# Learning What a Target Wants: A Minibinder for RNA Pyrophosphohydrolase

The target is RNA pyrophosphohydrolase from Pseudomonadota.

Target sequence: MNDKSYRKNVGLIVLNQENQLLVCRRKGQQTWQFPQGGIDTGESPRAAAHRELFEEVGIKQKDVKIIQKSSHWYHYDLPTKYQKRSESMKQFKGQTQKWFLFKALAELEINLLNEIEQEFVDHKWVSFWYPLSHIVPFKKDVYAKVLNEFLPTYIAIAND

Starting binder sequence: SELEEALYEARENLEVFDQFESRLLRFIRRAEAAAAAGDGDARRAVRRYEKQYRSLRRDKREFEERLEQLERELADEDDDD

Folding the sequences together gives this model.
């Protein structure tokens, strides 16, 4: 990728105690997605992952453990119609994401009202396979790649 | 059309299910070979992979039913002229 940069971002996959995945829905959308957020200047991806997890869905760092982070940054291009939503995104061709797999250490209480500007309006816990058929099309390839990378770890913990 | 777009999306999602199914089958085959060679940990791994394979097959079957419904709806739309 040569001329435009990607906006750096973290993606968050959270397993509850029953090994179900957290997906969220934005206002006005019918599709589901994993929580995600931008990495601040000077912030490590791990720090951004915990900050965004708390800000977006109210999950505290003490209540989860990172059990895997992706070995790659995954890129997706943002279709033109979605670029018009944000002035800041006009100068980027898309986002590049480092992904984190979390396992709950306790029963999680989800809080979608933890920041001033609420990003998500609904959430649910789903099977590992559910995201493969219920996400917005332009994220489908990244989700498939990330879930494929995390699959061996998921199988090891989900069956014990 | 909205229906044609939904059908296109569903067919692409099915391809992703197929990729995951193929990967689980490869894991099962490798673990079965190791278990046949006497690896007790591999025998446990076979059971884990098979449990997840059955789970994937369940979700895939539900999705295949939706694909069949969309195909029927498109056929009805084409017949409405």
């Amino acid at each position: 990728m040569n001329d435009k940069s990607y906006r750096k971002n973290v993606g968050l996959i959270v397993l509850n105690q029953e090994n179900q995945l957290l997906v969220c829905r934005r206002k006005g959308q019918q599709t589901w997605q994993f929580p995600q957020g931008g990495i601040d200047t000077g912030e490590s991806p791990r720090a951004a992952a915990h900050r965004e997890l708390f800000e977006e869905v109210g999950i505290k760092q003490k209540d989860v453990k990172i059990i895997q982070k992706s070995s790659h940054w995954y890129h997706y291009d943002l279709p033109t119609k979605y670029q018009k939503r944000s002035e800041s995104m006009k100068q980027f061709k898309g986002q590049t994401q480092k992904w984190f797999l979390f396992k709950a250490l306790a029963e999680l209480e989800i809080n979608l009202l933890n920041e001033i500007e609420q990003e998500f309006v609904d959430h649910k816990w789903v099977s590992f396979w559910y995201p493969l058929s219920h996400i917005v099309p332009f994220k489908k390839d990244v989700y498939a790649k990330v879930l494929n990378e995390f699959l061996p770890t998921y199988i090891a913990i989900a069956n014990d | 059309s909205e229906l044609e777009e939904a059908l296109y999306e569903a067919r692409e999602n099915l391809e992703v299910f197929d990729q995951f199914e193929s990967r689980l089958l490869r894991f099962i085959r490798r673990a079965e070979a190791a278990a046949a060679a006497g690896d007790g940990d591999a025998r446990r791994a076979v059971r884990r992979y098979e449990k997840q394979y059955r789970s994937l097959r369940r979700d895939k079957r539900e999705f295949e039913e939706r694909l069949e419904q969309l195909e029927r709806e498109l056929a009805d739309e084409d017949d409405d002229d």

Every structure and every change in binding described here is computed by a model; none has been measured.

## 1. Mutations at Arg23, Tyr49, Gln52 and Asp59

Problem: A candidate carries four mutations: valine in place of Arg23, isoleucine in place of Tyr49, tryptophan in place of Gln52 and glutamine in place of Asp59. Does it bind better than the starting sequence?

Solution: By the model, it is far less likely to bind, so the parent sequence stays as it was. On the binder's first helix, Arg23 hydrogen-bonds to the side chain and backbone of target Asn148. On the second, Tyr49 packs on Ile155, Gln52 on Tyr154, and Asp59 hydrogen-bonds to Ser127. The model finds no reliable placement for the mutant. Valine cannot hydrogen-bond through its side chain, which may contribute, but the four effects cannot be separated.

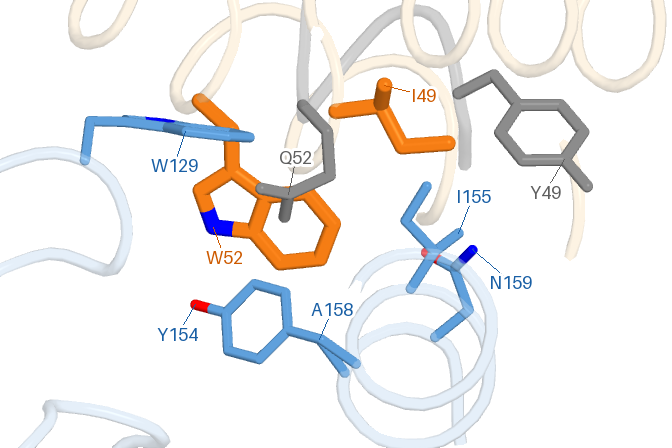
Tryptophan in place of Gln52 and isoleucine in place of Tyr49, near target Trp129, Tyr154, Ile155, Ala158 and Asn159; old side chains are gray, new ones orange and target residues blue. Only one of the repeated predictions is pictured each time, with dashes for its possible hydrogen bonds; only those that persist from model to model count as bonds in the text.

## 2. A mutation at Leu56

Problem: The next candidate has methionine in place of Leu56, on the second helix. What does swapping one hydrophobic side chain for another do?

Solution: The modelled interface improves, and methionine joins the parent sequence. Leu56 packs on target Trp129, and so does Met56. The contact list therefore doesn't explain the gain; methionine's longer, more flexible chain may simply suit the broad aromatic ring better.

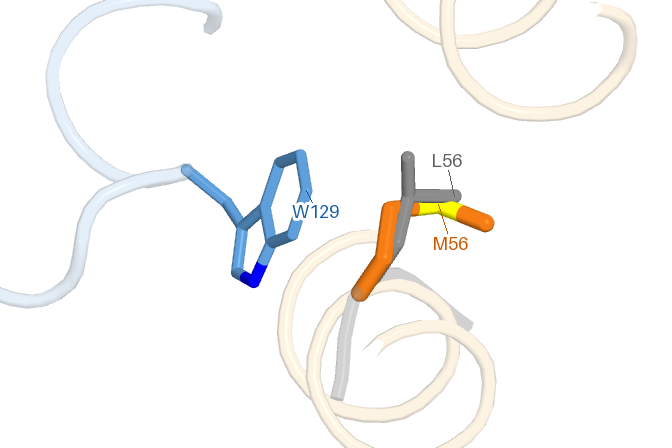
Methionine in place of Leu56, beside target Trp129.

## 3. Mutations at Asn13, Phe20 and Gln52

Problem: Three mutations arrive together: aspartate in place of Asn13, tyrosine in place of Phe20 and methionine in place of Gln52. How does the candidate compare with the parent sequence?

Solution: The combination is predicted to be severely damaging and is dropped. In the parent, Phe20 reaches target Trp129, Leu132, Ala144, Leu147, Asn148 and Leu151, while Asn13 packs on Lys140 and Gln52 hydrogen-bonds to Asn159. The mutant's pose is too uncertain to read new contacts from. Tyrosine would bring a polar hydroxyl to a largely hydrophobic pocket, a possible but unisolated cause.

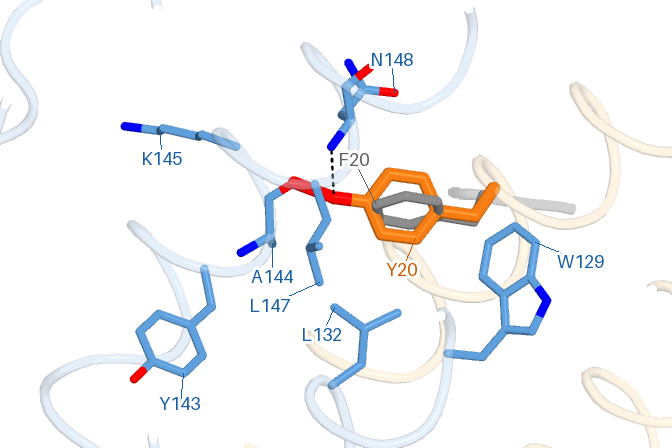
Tyrosine in place of Phe20, with target Trp129, Leu132, Tyr143, Ala144, Lys145, Leu147 and Asn148.

## 4. A mutation at Met56

Problem: Glutamate now stands in place of Met56. Can this position carry a charge?

Solution: Predicted affinity falls steeply, and Met56 remains. It packs on target Trp129; with glutamate, the model no longer settles on a trustworthy complex. The likely reason is that a charged side chain is a poor substitute for a hydrophobic one against tryptophan.

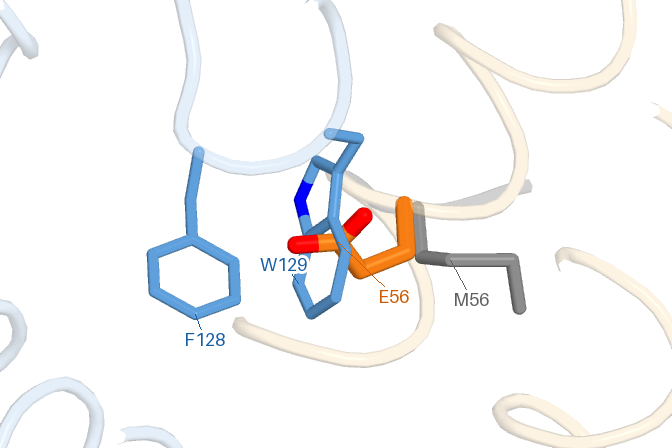
Glutamate in place of Met56, laid onto the earlier design's pose, with target Phe128 and Trp129.

## 5. A mutation at Tyr49

Problem: The same kind of question can be asked elsewhere on the second helix, with glutamate in place of Tyr49. What happens here?

Solution: The mutation is predicted to be tolerated: binding is about as likely as before, and the parent sequence is unchanged. Tyr49 packs on target Ile155, whereas Glu49 only grazes Ile155 and Asn159. Binder Arg23 gains packing on Leu151. Perhaps the tyrosine's contact contributes little to the predicted binding.

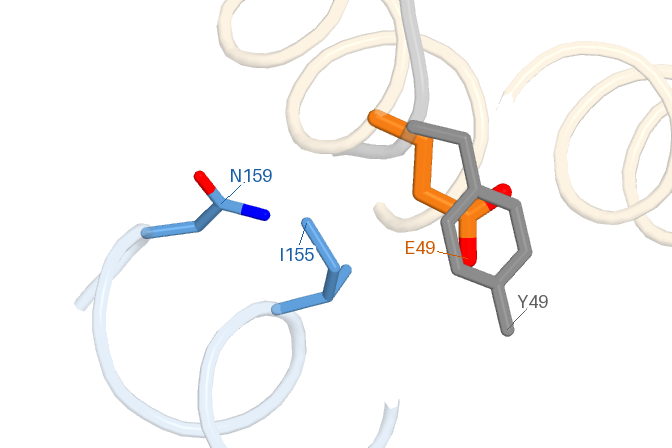
Glutamate in place of Tyr49, near target Ile155 and Asn159.

## 6. Mutations at Phe20, Arg23, Leu24 and Phe63

Problem: This candidate has methionine in place of Phe20, threonine in place of Arg23, alanine in place of Leu24 and glutamate in place of Phe63. Can the interface absorb all four?

Solution: It is predicted to bind much more weakly, and none of the four is kept. Phe20 fills the pocket described above, Arg23 hydrogen-bonds to target Asn148, Leu24 packs on Trp129 and Phe63 packs on Ser133. No dependable pose emerges for the mutant. Losing bulk at 24 and the arginine's charge at 23 could both hurt, but the blame cannot be divided.

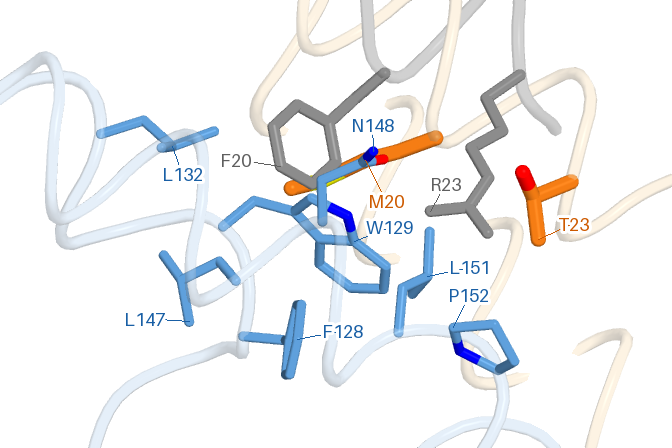
Methionine in place of Phe20 and threonine in place of Arg23, with target Phe128, Trp129, Leu132, Leu147, Asn148, Leu151 and Pro152.

## 7. A larger aromatic at Phe20

Problem: Tryptophan in place of Phe20 is tried alone. Does a bigger aromatic ring do better?

Solution: By the model, this candidate is far less likely to bind, so Phe20 stays. Phenylalanine packs against target Trp129, Leu132, Ala144, Leu147, Asn148 and Leu151. With tryptophan, the predicted placement becomes unreliable. Its greater size is the probable problem in a site already so closely surrounded.

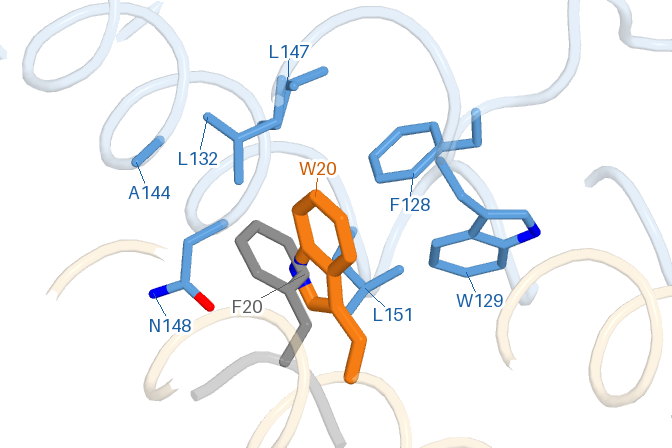
Tryptophan in place of Phe20, with target Phe128, Trp129, Leu132, Ala144, Leu147, Asn148 and Leu151.

## 8. Mutations at Glu12, Asn13, Phe27 and Asp59

Problem: Four mutations come together: lysine in place of Glu12, serine in place of Asn13, tryptophan in place of Phe27 and glutamate in place of Asp59. Is the exchange worthwhile?

Solution: The set is predicted to be advantageous, and all four enter the parent sequence. There is a cost: Glu12's salt bridge with target Lys140 disappears, and Lys12 makes no steady contact. Yet Ser13 hydrogen-bonds to Lys140, and Trp27 packs on Leu151, Pro152 and Ile155, where Phe27 reached only Ile155. Glu59 gives up the hydrogen bond to Ser127 but packs on Trp129 and Tyr130. The larger tryptophan surface plausibly helps, though no single mutation can be credited.

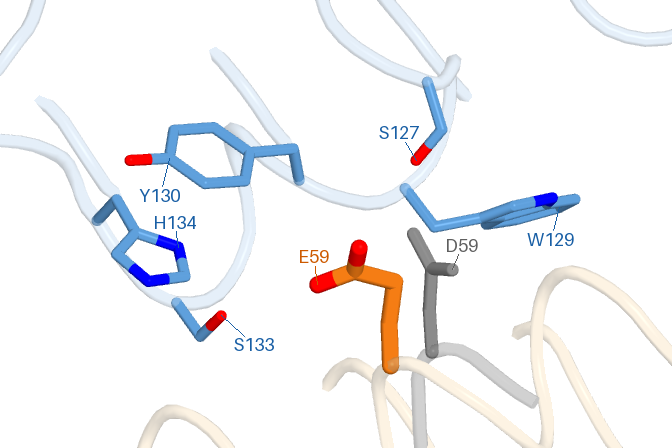
Glutamate in place of Asp59, with target Ser127, Trp129, Tyr130, Ser133 and His134.

## 9. A mutation at Arg23

Problem: Histidine in place of Arg23 is the only change. Can another nitrogen-bearing side chain do the job?

Solution: Predicted affinity falls clearly, and arginine is retained. Arg23 hydrogen-bonds to both the backbone and side chain of target Asn148; His23 makes only marginal contact with that residue. Histidine is shorter, which probably limits its reach.

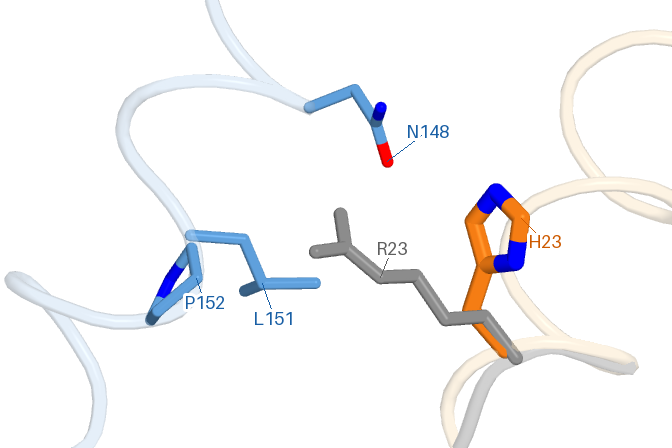
Histidine in place of Arg23, with target Asn148, Leu151 and Pro152.

## 10. Mutations at Leu24, Arg48 and Met56

Problem: Alanine in place of Leu24, phenylalanine in place of Arg48 and leucine in place of Met56 form the next candidate. What is their joint effect?

Solution: The modelled interface deteriorates badly, and the parent sequence stands. Leu24 and Met56 both pack on target Trp129, while Arg48 packs on Asn159 and forms a salt bridge with Asp160. The mutant has no pose worth interpreting. Phenylalanine cannot replace a salt bridge, and alanine offers less surface, but either, both or the leucine could be responsible.

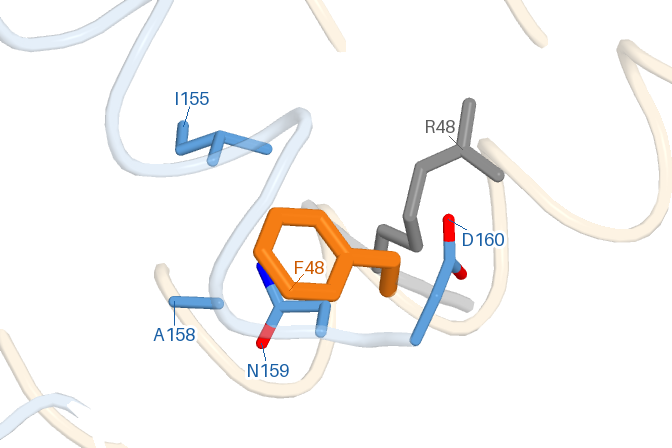
Phenylalanine in place of Arg48, laid onto the earlier design's pose, with target Ile155, Ala158, Asn159 and Asp160.

## 11. A smaller side chain at Phe20

Problem: Isoleucine in place of Phe20 keeps the position hydrophobic but removes the ring. Is that enough?

Solution: No: the candidate is predicted to bind far more weakly and is set aside. Ile20 still packs on target Trp129 and Leu151 but loses Leu132, Leu147 and Asn148. Farther along the helix, binder Glu9 and Ser13 also lose their contacts with Lys140. The smaller side chain probably leaves the pocket underfilled.

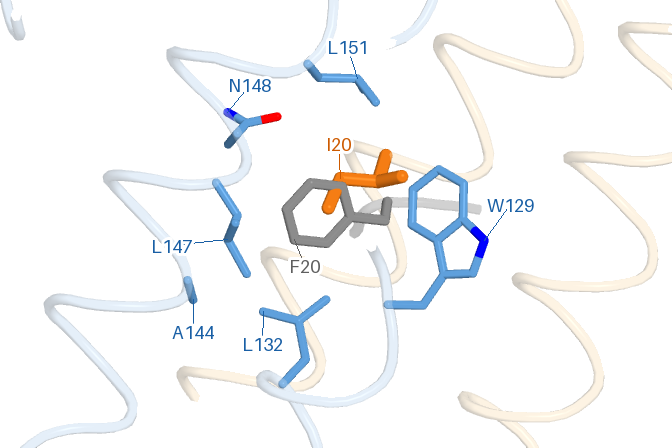
Isoleucine in place of Phe20, with target Trp129, Leu132, Ala144, Leu147, Asn148 and Leu151.

## 12. A mutation at Arg44

Problem: Glycine in place of Arg44 removes an entire side chain from the second helix. Does binding notice?

Solution: Hardly at all: the prediction is essentially level, and Arg44 stays in the parent sequence. Neither residue makes a steady contact with the target, which likely explains the indifference.

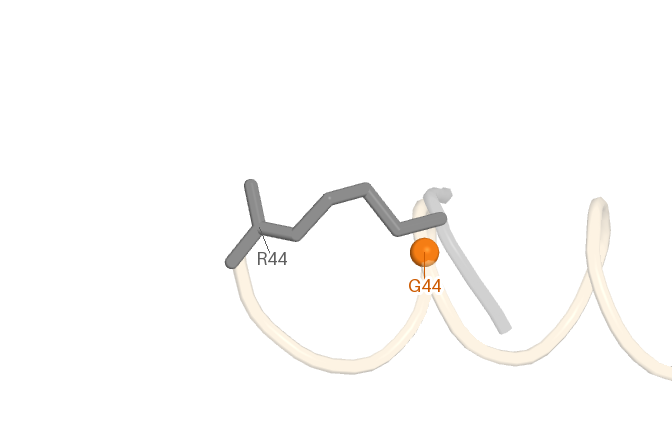
Glycine in place of Arg44, with no target residue close enough to be drawn.

## 13. Mutations at Trp27, Arg48, Glu59 and Arg66

Problem: Consider serine in place of Trp27, glutamate in place of Arg48, leucine in place of Glu59 and glutamate in place of Arg66. How does this candidate fare?

Solution: It is far less likely to bind, by the model, and all four mutations are discarded. Trp27 packs on target Leu151, Pro152 and Ile155; Arg48 pairs with Asp160; Glu59 packs on Trp129 and Tyr130; Arg66 hydrogen-bonds to the backbone of Ser133. The new arrangement cannot be predicted with confidence. Glutamate at 48 would put like charges near each other, one plausible cause among several.

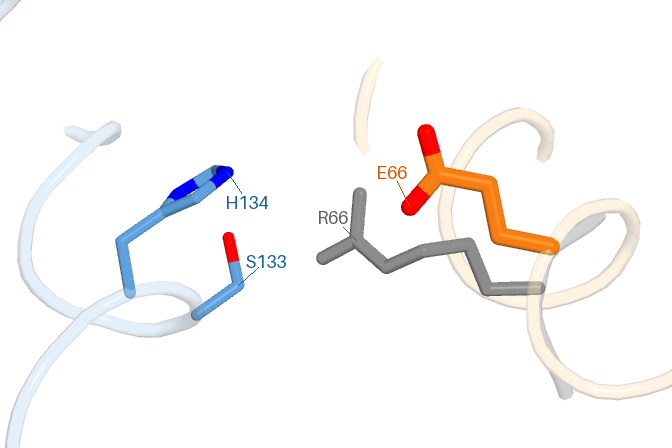
Glutamate in place of Arg66, laid onto the earlier design's pose, with target Ser133 and His134.

## 14. Mutations at Glu9, Val16 and Leu74

Problem: Serine in place of Glu9, isoleucine in place of Val16 and valine in place of Leu74 are combined. Does the parent sequence gain or lose?

Solution: It gains: the candidate is predicted to bind more tightly, and it becomes the new parent. Ser9 swaps the salt bridge with target Lys140 for a hydrogen bond, while keeping its backbone hydrogen bond to Lys140 and its packing on Pro137. Ile16 adds Lys140 to its contacts with Leu132 and Ala144, as its extra bulk might allow. Residue 74 touches nothing on the target before or after. The separate contributions remain unknown.

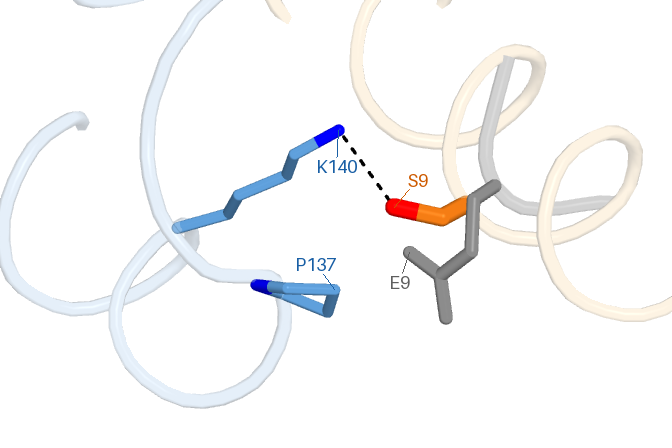
Serine in place of Glu9, with target Pro137 and Lys140.

## 15. A mutation at Tyr8

Problem: Alanine in place of Tyr8 trims a large aromatic near the start of the first helix. Does it matter?

Solution: Predicted binding is about the same, and Tyr8 remains. Neither side chain has a steady target contact, so there is probably little for the interface to lose.

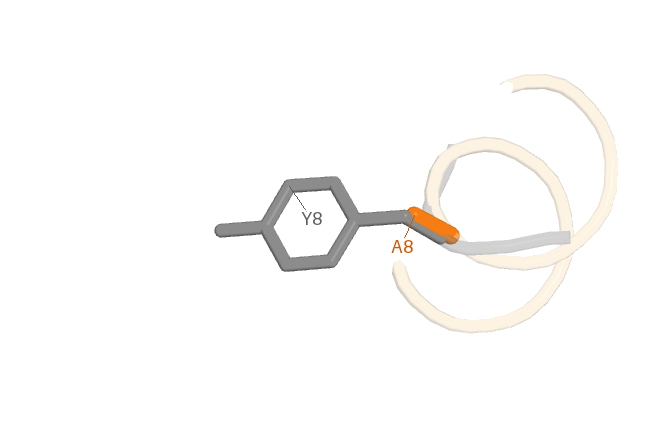
Alanine in place of Tyr8, with no target residue close enough to be drawn.

## 16. Mutations at Ser9, Arg23, Gln52 and Glu59

Problem: The candidate has leucine in place of Ser9, threonine in place of Arg23, isoleucine in place of Gln52 and tyrosine in place of Glu59. Do the new contacts repay the old ones?

Solution: Apparently not: it is predicted to bind more weakly, and the parent sequence is left alone. Leu9 keeps target Pro137 but loses both hydrogen bonds to Lys140, and Thr23 barely meets Asn148. Ile52 packs on Trp129 but gives up a hydrogen bond to it. Tyr59 gains hydrogen bonds to Ser133 and His134. The lost polar contacts may outweigh these gains, though the mutations are not tested separately.

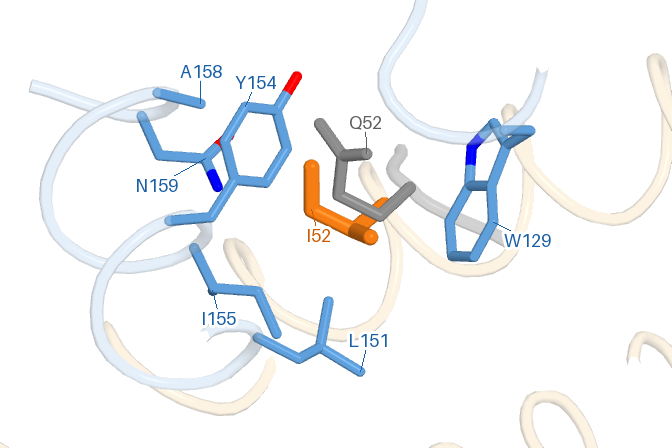
Isoleucine in place of Gln52, with target Trp129, Leu151, Tyr154, Ile155, Ala158 and Asn159.

## The final design

The parent sequence left by trial 14 is the overall best, and is predicted to bind far more tightly than the starting one.

Final binder sequence: SELEEALYSARKSLEIFDQFESRLLRWIRRAEAAAAAGDGDARRAVRRYEKQYRSMRREKREFEERLEQLEREVADEDDDD

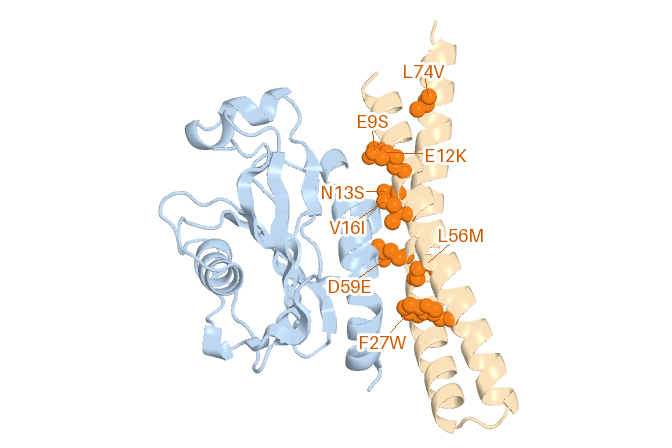
The whole final complex, with the target in pale blue, the binder in pale orange and the side chains that differ from the start as orange spheres.

## What this target wants from a binder

The predictions favor a hydrophobic core with polar anchors around it. Position 20 is the clearest case: phenylalanine suits the pocket around target Trp129, Leu132, Leu147 and Leu151, while tryptophan and isoleucine, each tried alone, are heavily penalized. Position 56 wants an uncharged, hydrophobic side chain against Trp129; methionine is favored over leucine, and glutamate is to be avoided.

Position 23 favors arginine, which hydrogen-bonds to Asn148. Histidine alone is worse, and the candidates with valine or threonine there also fail, though in company.

Other lessons are more tentative because mutations came together. Tryptophan at 27, isoleucine at 16, serine at 9 and 13, and glutamate at 59 all belong to favored combinations. Keeping leucine at 24 and arginine at 48 looks prudent, since every candidate that changes them does poorly. Position 49 tolerates glutamate, and positions 8 and 44, which lie away from the target, appear free to vary.